Tuning a nanobody against 5-hydroxyisourate hydrolase

The target is 5-hydroxyisourate hydrolase, an enzyme of uric acid breakdown. The site spans several strands and adjoining loops, and offers both nonpolar and charged side chains.

Target sequence: MSTLSTHVLDAVSGNPATGMRVEVQSRSQTGADPQTVGSGTTNDDGRVAELVPEGLAPGDYRIVFATGEWFAAQGVTGFYPEVAITFTVDEERHYHVPVLLSPFAFSTYRGS

Starting nanobody sequence: EVQLVESGGGLVQAGGSLRLSCVASGITISNNDLAWYRQPPGNERDWVATIMGGVTVYADSVKGRFTVSRDNAKNTLYLQMNSLEPEDTATYYCWDYDDKIWGQGTLVTVSS

Predicted structure:
């Protein structure tokens, strides 16, 4: 079983994005609705170290960041009600899917 | 045991260039999320740029003039500063988001 973490940085201030809700969903190829397999809230360092405590089997997943409510709590108007990133788990390892977030742009990459 | 040591600061005329170095010990620089900050005289510390994985982000005030890079063989983070302005005068610090460690700083003075 693989593991999953994230880190969210506020790319306007360079500070961690604290208190952001994050959800992980499995993807079905048969048209069934996605299933939530894990969730968390970013801590004071902007991190969720273990998003799926039960582990991830090989397959496609979607990590969803509740960016809209986070922007609203900051009193900031942002373009993204949410940011959703689809990724593949194809070997047993730790996956790290971080986000550098601005009100009108974001970046992601596969970390370790 | 983790240490960050900045160097390369000095006096430079407006329009000039300077490269700052941040040498790390006790960590492997390629594994950590890192930033440059600066503190102008009599002011608070301002974020300059961050490198996370292979992604770099910059404060608006330095975009297009400053470039962050790493040299993994030398365990060193760099800040290349071009087209320097008097407003860039500050003590420059490197920051490690993972270990929450500041360097000691290196002073850059830009004369008009």
């Amino acid at each position: 079983m693989s593991t999953l973490s994230t880190h969210v940085l506020d790319a306007v201030s360079g500070n961690p994005a604290t208190g952001m809700r994050v959800e992980v969903q499995s993807r079905s190829q048969t048209g069934a609705d996605p299933q939530t397999v894990g969730s968390g809230t970013t801590n004071d360092d902007g991190r969720v170290a273990e998003l799926v405590p039960e582990g991830l089997a090989p397959g496609d997943y979607r990590i969803v960041f509740a960016t809209g409510e986070w922007f609203a709590a900051q009193g900031v108007t942002g373009f993204y009600p949410e940011v959703a990133i689809t990724f593949t788990v194809d070997e047993e390892r730790h996956y790290h899917v971080p986000v550098l977030l601005s009100p009108f742009a974001f970046s992601t990459y596969r970390g370790s | 045991e983790v240490q960050l040591v900045e160097s390369g600061g000095g006096l430079v005329q407006a329009g000039g260039s300077l490269r700052l170095s941040c040498v790390a010990s006790g960590i492997t620089i390629s594994n950590n999320d890192l930033a440059w900050y600066r503190q102008p005289p009599g002011n608070e510390r301002d974020w300059v740029a961050t490198i996370m994985g292979g992604v770099t982000v910059y404060a608006d005030s330095v975009k297009g003039r400053f470039t962050v890079s790493r040299d993994n063989a030398k365990n060193t983070l760099y800040l290349q500063m071009n087209s320097l302005e008097p407003e860039d005068t500050a003590t420059y610090y490197c920051w490690d988001y993972d270990d929450k460690i500041w360097g000691q700083g290196t002073l850059v003075t830009v004369s008009s």

Numbering runs sequentially along each chain, not by an antibody scheme. At the start, the binder's CDR2 lies against target L9, A11, L100, Y109 and their neighbors, while its framework residue W47 covers the target loop from A11 to G14. Binder CDR1 and CDR3 supply charged partners for target D45 and R47.

Each step makes one or more swaps in the working design, the best one so far. All structures and outcomes here are computed predictions, not laboratory measurements.

1. Does predicted binding drop with V57A in CDR2? Result: Yes, it drops. Binder V57 rests against target A11 and L100, which the shorter alanine hardly reaches. Binder M52 picks up target V99, but binder T50 loses target L9. Thinner nonpolar packing may be the cost in this setting, and the swap is set aside.

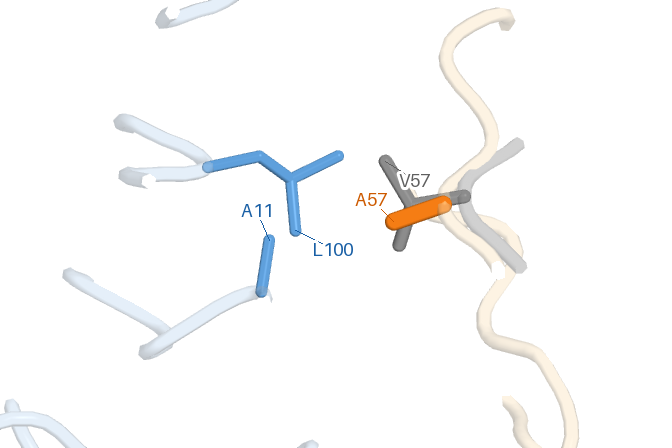
V57A beside target A11 and L100, with the old side chain gray, the new one orange and target residues blue. Here and below, any dashes link polar atoms that lie close in one sampled model; the description keeps to bonds found in a majority of the models.

2. How does D33Q/D98L rate as a change to binding? Result: Very harmful, the prediction says. Binder D33 in CDR1 and D98 in CDR3 both form salt bridges with target R47, and D33 also hydrogen-bonds to target H7. The swaps remove both charges, and the variant cannot be placed reliably on the target. Neither swap can be blamed alone.

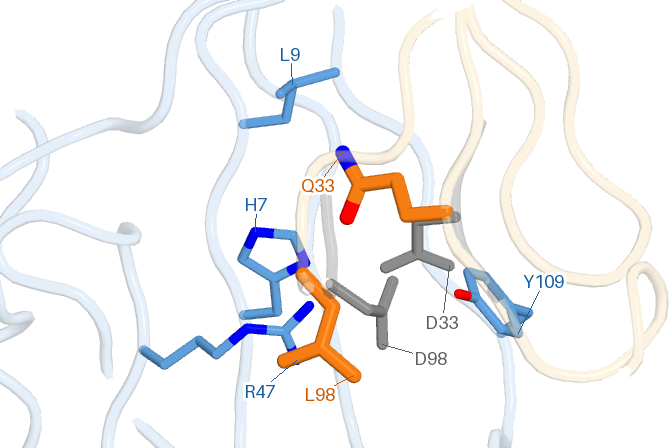
D33Q/D98L laid onto the earlier design's pose, with target H7, L9, R47 and Y109.

3. Is the Y97L variant predicted to bind worse than the working design? Result: Yes, far worse. Binder Y97 in CDR3 lies against target L9 and G14 and hydrogen-bonds to the G14 backbone. With leucine, no trustworthy binding arrangement emerges. Leucine is shorter and has no hydroxyl, so nonpolar character alone seems insufficient here.

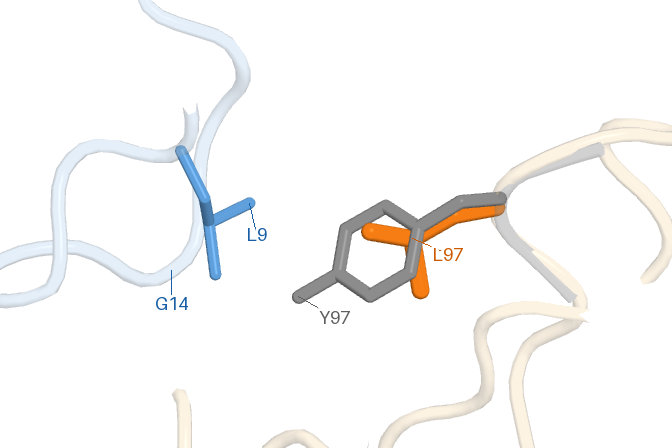
Y97L overlaid on the earlier design's pose, with target L9 and G14.

4. Does modelled binding fall with D33S/D98N? Result: Yes, steeply. Serine and asparagine can form hydrogen bonds, but neither offers target R47 the negative charge of the binder's aspartates. The binder's position becomes uncertain, which suggests that polarity alone does not replace this pair.

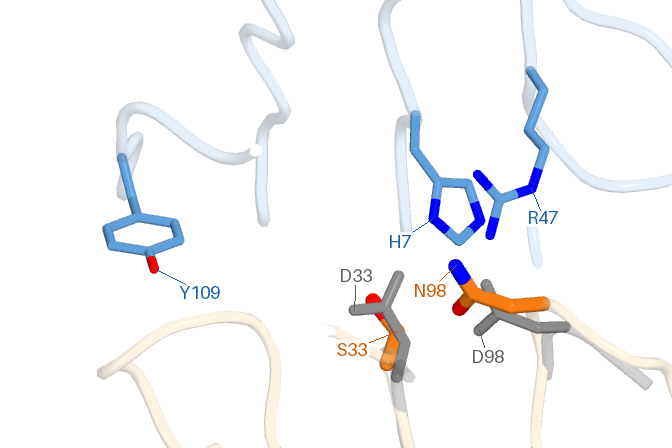
D33S/D98N with target H7, R47 and Y109.

5. How does D33I/D98G rate for predicted binding? Result: Strongly harmful. The binder's two salt bridges to target R47 give way to a branched nonpolar residue and one with no side chain, and no dependable complex results. All the double swaps so far strip R47 of both acidic partners, a plausible shared cause.

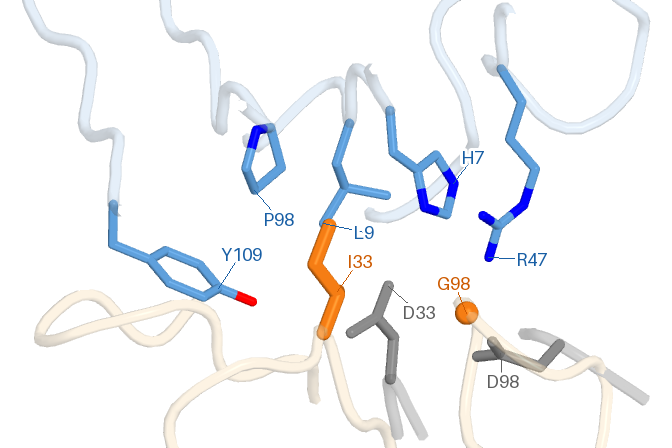
D33I/D98G with target H7, L9, R47, P98 and Y109.

6. Is D33G alone expected to bind worse than the working design? Result: Yes, much worse. Glycine gives up the bonds to target H7 and R47 and only grazes target Y109. Binder Y97 gains contacts with H7 and R47, but binder W47 loses target A11 and V12, binder M52 loses H7, and binder K100 comes near the like charge of R47. Emptying this position appears to unsettle the wider interface.

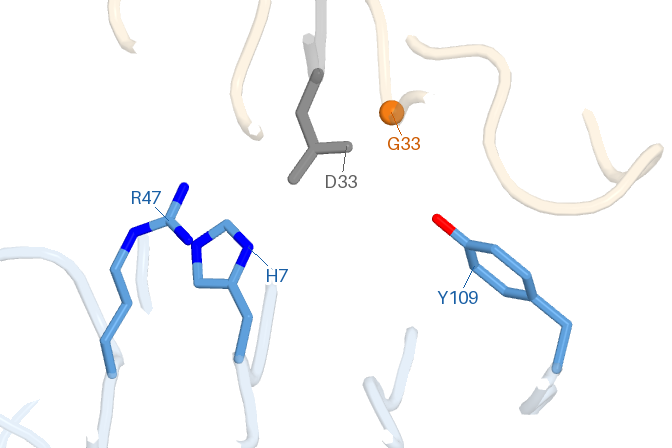
D33G with target H7, R47 and Y109.

7. Does predicted binding drop with V55G in CDR2? Result: Yes, sharply. Binder V55 sits against target L100 and S107, whereas the glycine variant finds no convincing placement. Lost packing and a more flexible loop are both plausible reasons.

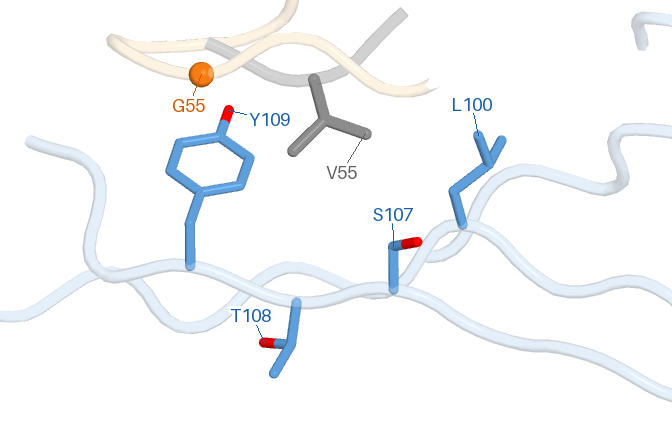
V55G with target L100, S107, T108 and Y109.

8. How does V57F/K100E rate as a modification? Result: Very harmful to modelled binding. One swap puts a large ring where binder V57 meets target A11 and L100. The other reverses the charge of binder K100, the CDR3 salt-bridge partner of target D45. Crowding or repulsion could be responsible, but the complex is too uncertain to tell.

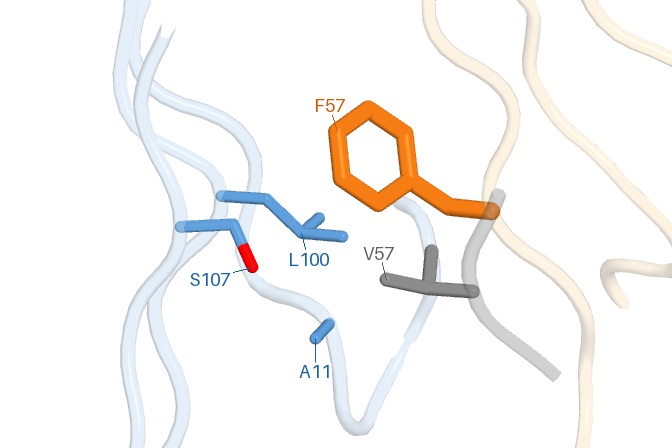
V57F with target A11, L100 and S107.

9. Is the D33N variant a worse binder in the prediction? Result: Yes, by a wide margin. Asparagine keeps the hydrogen bond to target H7 and touches target L9, but loses the salt bridge to target R47. The binder shifts: its W47 leaves target V12, S13 and G14, its Y37 and W95 hydrogen-bond to the target backbone at A11 and G14, and its T50 meets target L100. These new contacts apparently do not compensate.

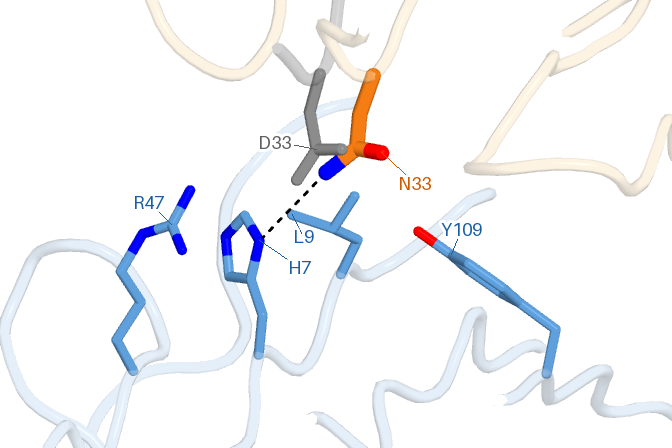
D33N with target H7, L9, R47 and Y109.

10. Does computed binding fall with V57F by itself? Result: Yes, a long way. The variant has no reliable fit to the target, even with binder K100 intact. The space that valine fills beside target A11 and L100 is probably too tight for phenylalanine. The starting sequence remains the working design.

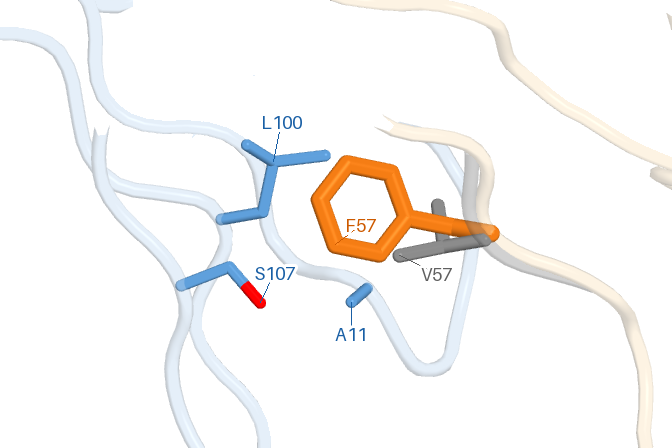
V57F laid onto the earlier design's pose, with target A11, L100 and S107.

11. How does V55L/V57A rate for predicted binding? Result: Beneficial. Binder L55 keeps valine's contacts with target L100 and S107 and extends to target T108 and Y109. Binder A57 holds target A11 but not L100, and binder T50 loses target L9. Since V57A alone hurts in step 1, leucine's longer reach probably supplies the gain, perhaps helped by its smaller neighbor. Both swaps enter the working design.

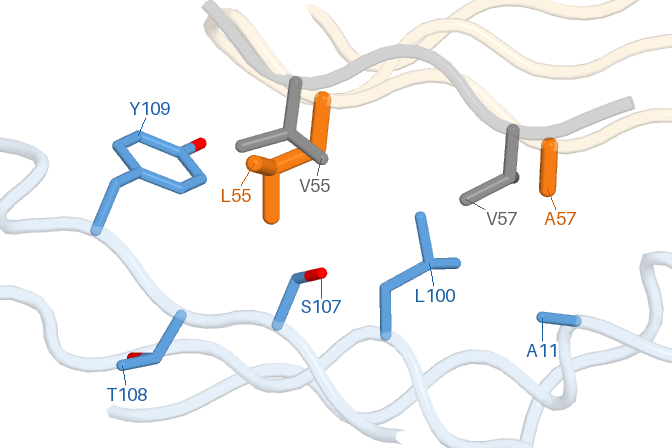
V55L/V57A with target A11, L100, S107, T108 and Y109.

12. Is the D98S variant expected to bind worse than the working design? Result: Yes, it is worse. Serine still reaches target R47, but a hydrogen bond replaces the salt bridge. A neutral hydroxyl likely holds arginine less well than a carboxylate does, and binder D98 stays.

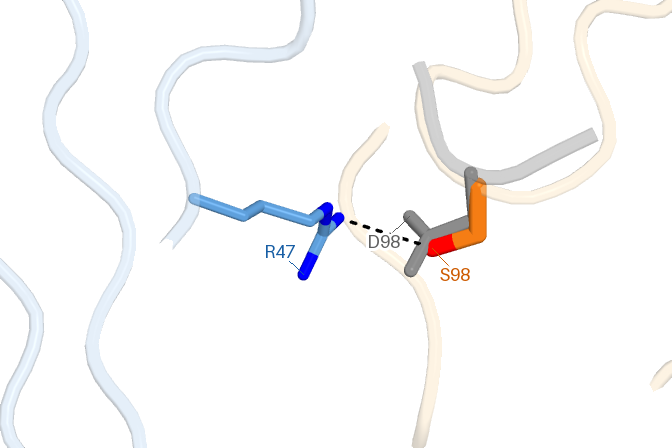
D98S with target R47.

13. Does modelled binding drop with D33P? Result: No, it climbs. Binder D33 now packs against target H7 as well as hydrogen-bonding to it and pairing with target R47. Proline keeps only the packing, so the contacts do not explain the gain. Its ring may steady the backbone in a way glycine and asparagine cannot, although those were tried before CDR2 changed. A charge here proves dispensable, and D33P is carried forward.

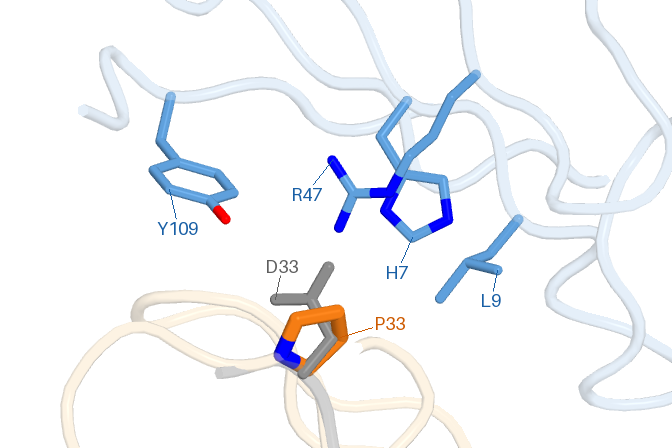
D33P with target H7, L9, R47 and Y109.

14. How does A57V, a return to the starting residue, rate? Result: Very harmful to predicted binding. Valine keeps target A11 and regains target L100, so the contacts alone do not account for the loss. The preference is the reverse of step 1, but the binder now carries L55 and P33. Possibly its L55 and V57 crowd each other around target L100. Alanine stays.

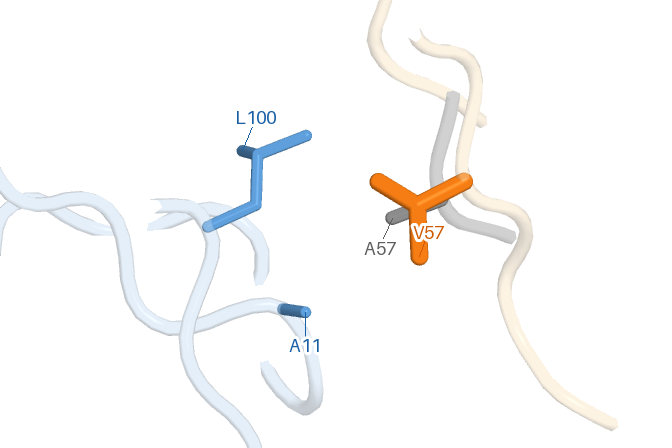
A57V with target A11 and L100.

15. Is the K100N variant predicted to bind worse? Result: Yes, far worse. Binder K100 forms a salt bridge with target D45, which the shorter, neutral asparagine scarcely contacts. Lysine's reach and positive charge probably both matter, and it is retained.

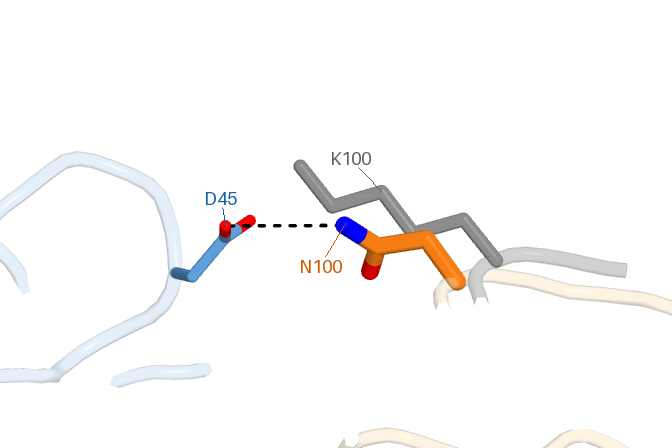
K100N with target D45.

16. Does computed binding drop with Y97F? Result: Yes, heavily. Phenylalanine still lies against target L9 and adds target P16, but it cannot make tyrosine's hydrogen bond to the target G14 backbone. The two residues differ only by a hydroxyl, which points to that bond as an anchor. Binder Y97 stays.

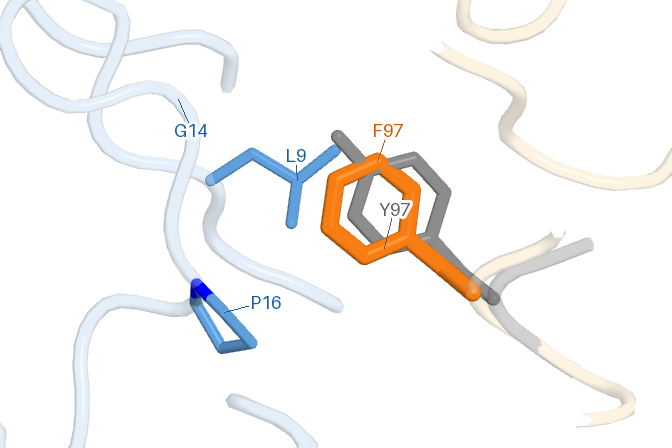
Y97F with target L9, G14 and P16.

17. How does G54P in CDR2 rate as a change to binding? Result: Beneficial, by prediction. Binder G54 has no consistent contact with the target, while proline rests against target Y109. Binder Y97 also regains packing with target G14, though binder M52 loses target H7. Proline often sits well on aromatic rings and may stiffen the loop too. G54P joins the working design.

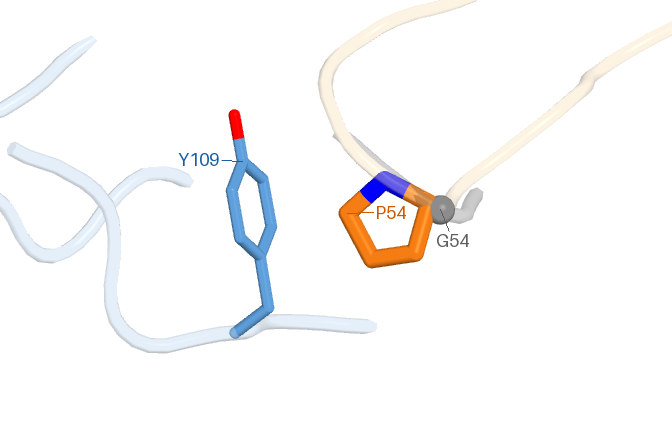
G54P with target Y109.

18. Is the G53L variant expected to bind worse than the working design? Result: Yes, much worse. The backbone of binder G53 hydrogen-bonds to target Y109. Leucine loses that bond and merely brushes Y109, and binder M52 loses target V99. The loop may need glycine's small size or unusual backbone angles, and the swap is not kept.

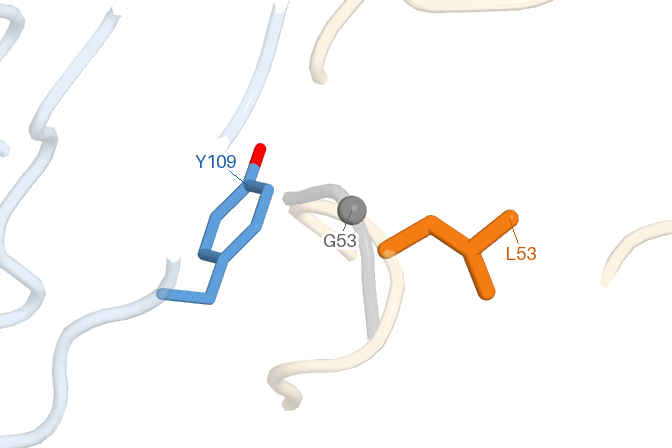
G53L with target Y109.

The best design overall comes from step 17 and carries D33P/G54P/V55L/V57A. It is predicted to bind far better than the start, and its interface is modelled with confidence.

Final sequence: EVQLVESGGGLVQAGGSLRLSCVASGITISNNPLAWYRQPPGNERDWVATIMGPLTAYADSVKGRFTVSRDNAKNTLYLQMNSLEPEDTATYYCWDYDDKIWGQGTLVTVSS

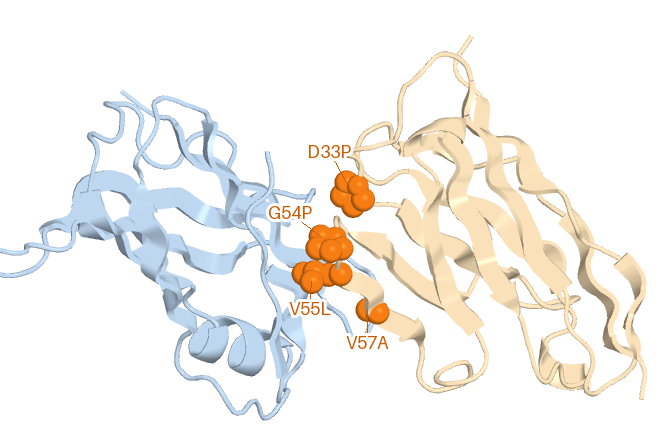
The whole final complex, with the target pale blue, the binder pale orange and side chains that differ from the start as orange spheres.

For this target, the predictions favor polar anchors in the binder's CDR3: tyrosine at 97 to bond with the target G14 backbone, aspartate at 98 facing target R47, and lysine at 100 reaching target D45. In CDR1, they prefer proline at 33 against target H7, even over a salt-bridging aspartate.

They also favor snug nonpolar packing from the binder's CDR2 around target L100 and Y109: glycine at 53 for its backbone hydrogen bond, proline at 54, and leucine at 55 paired with alanine at 57. Binder W47 and M52 make broad contacts as well, though no step tests them.

The predictions argue against removing the CDR3 charges at 98 and 100 or the hydroxyl at 97. Other binder choices to avoid are glycine or asparagine at 33, leucine at 53, glycine at 55 and phenylalanine at 57. Even valine at 57 is disfavored once L55 and P33 are present, so side-chain size is best judged in the context of the whole design.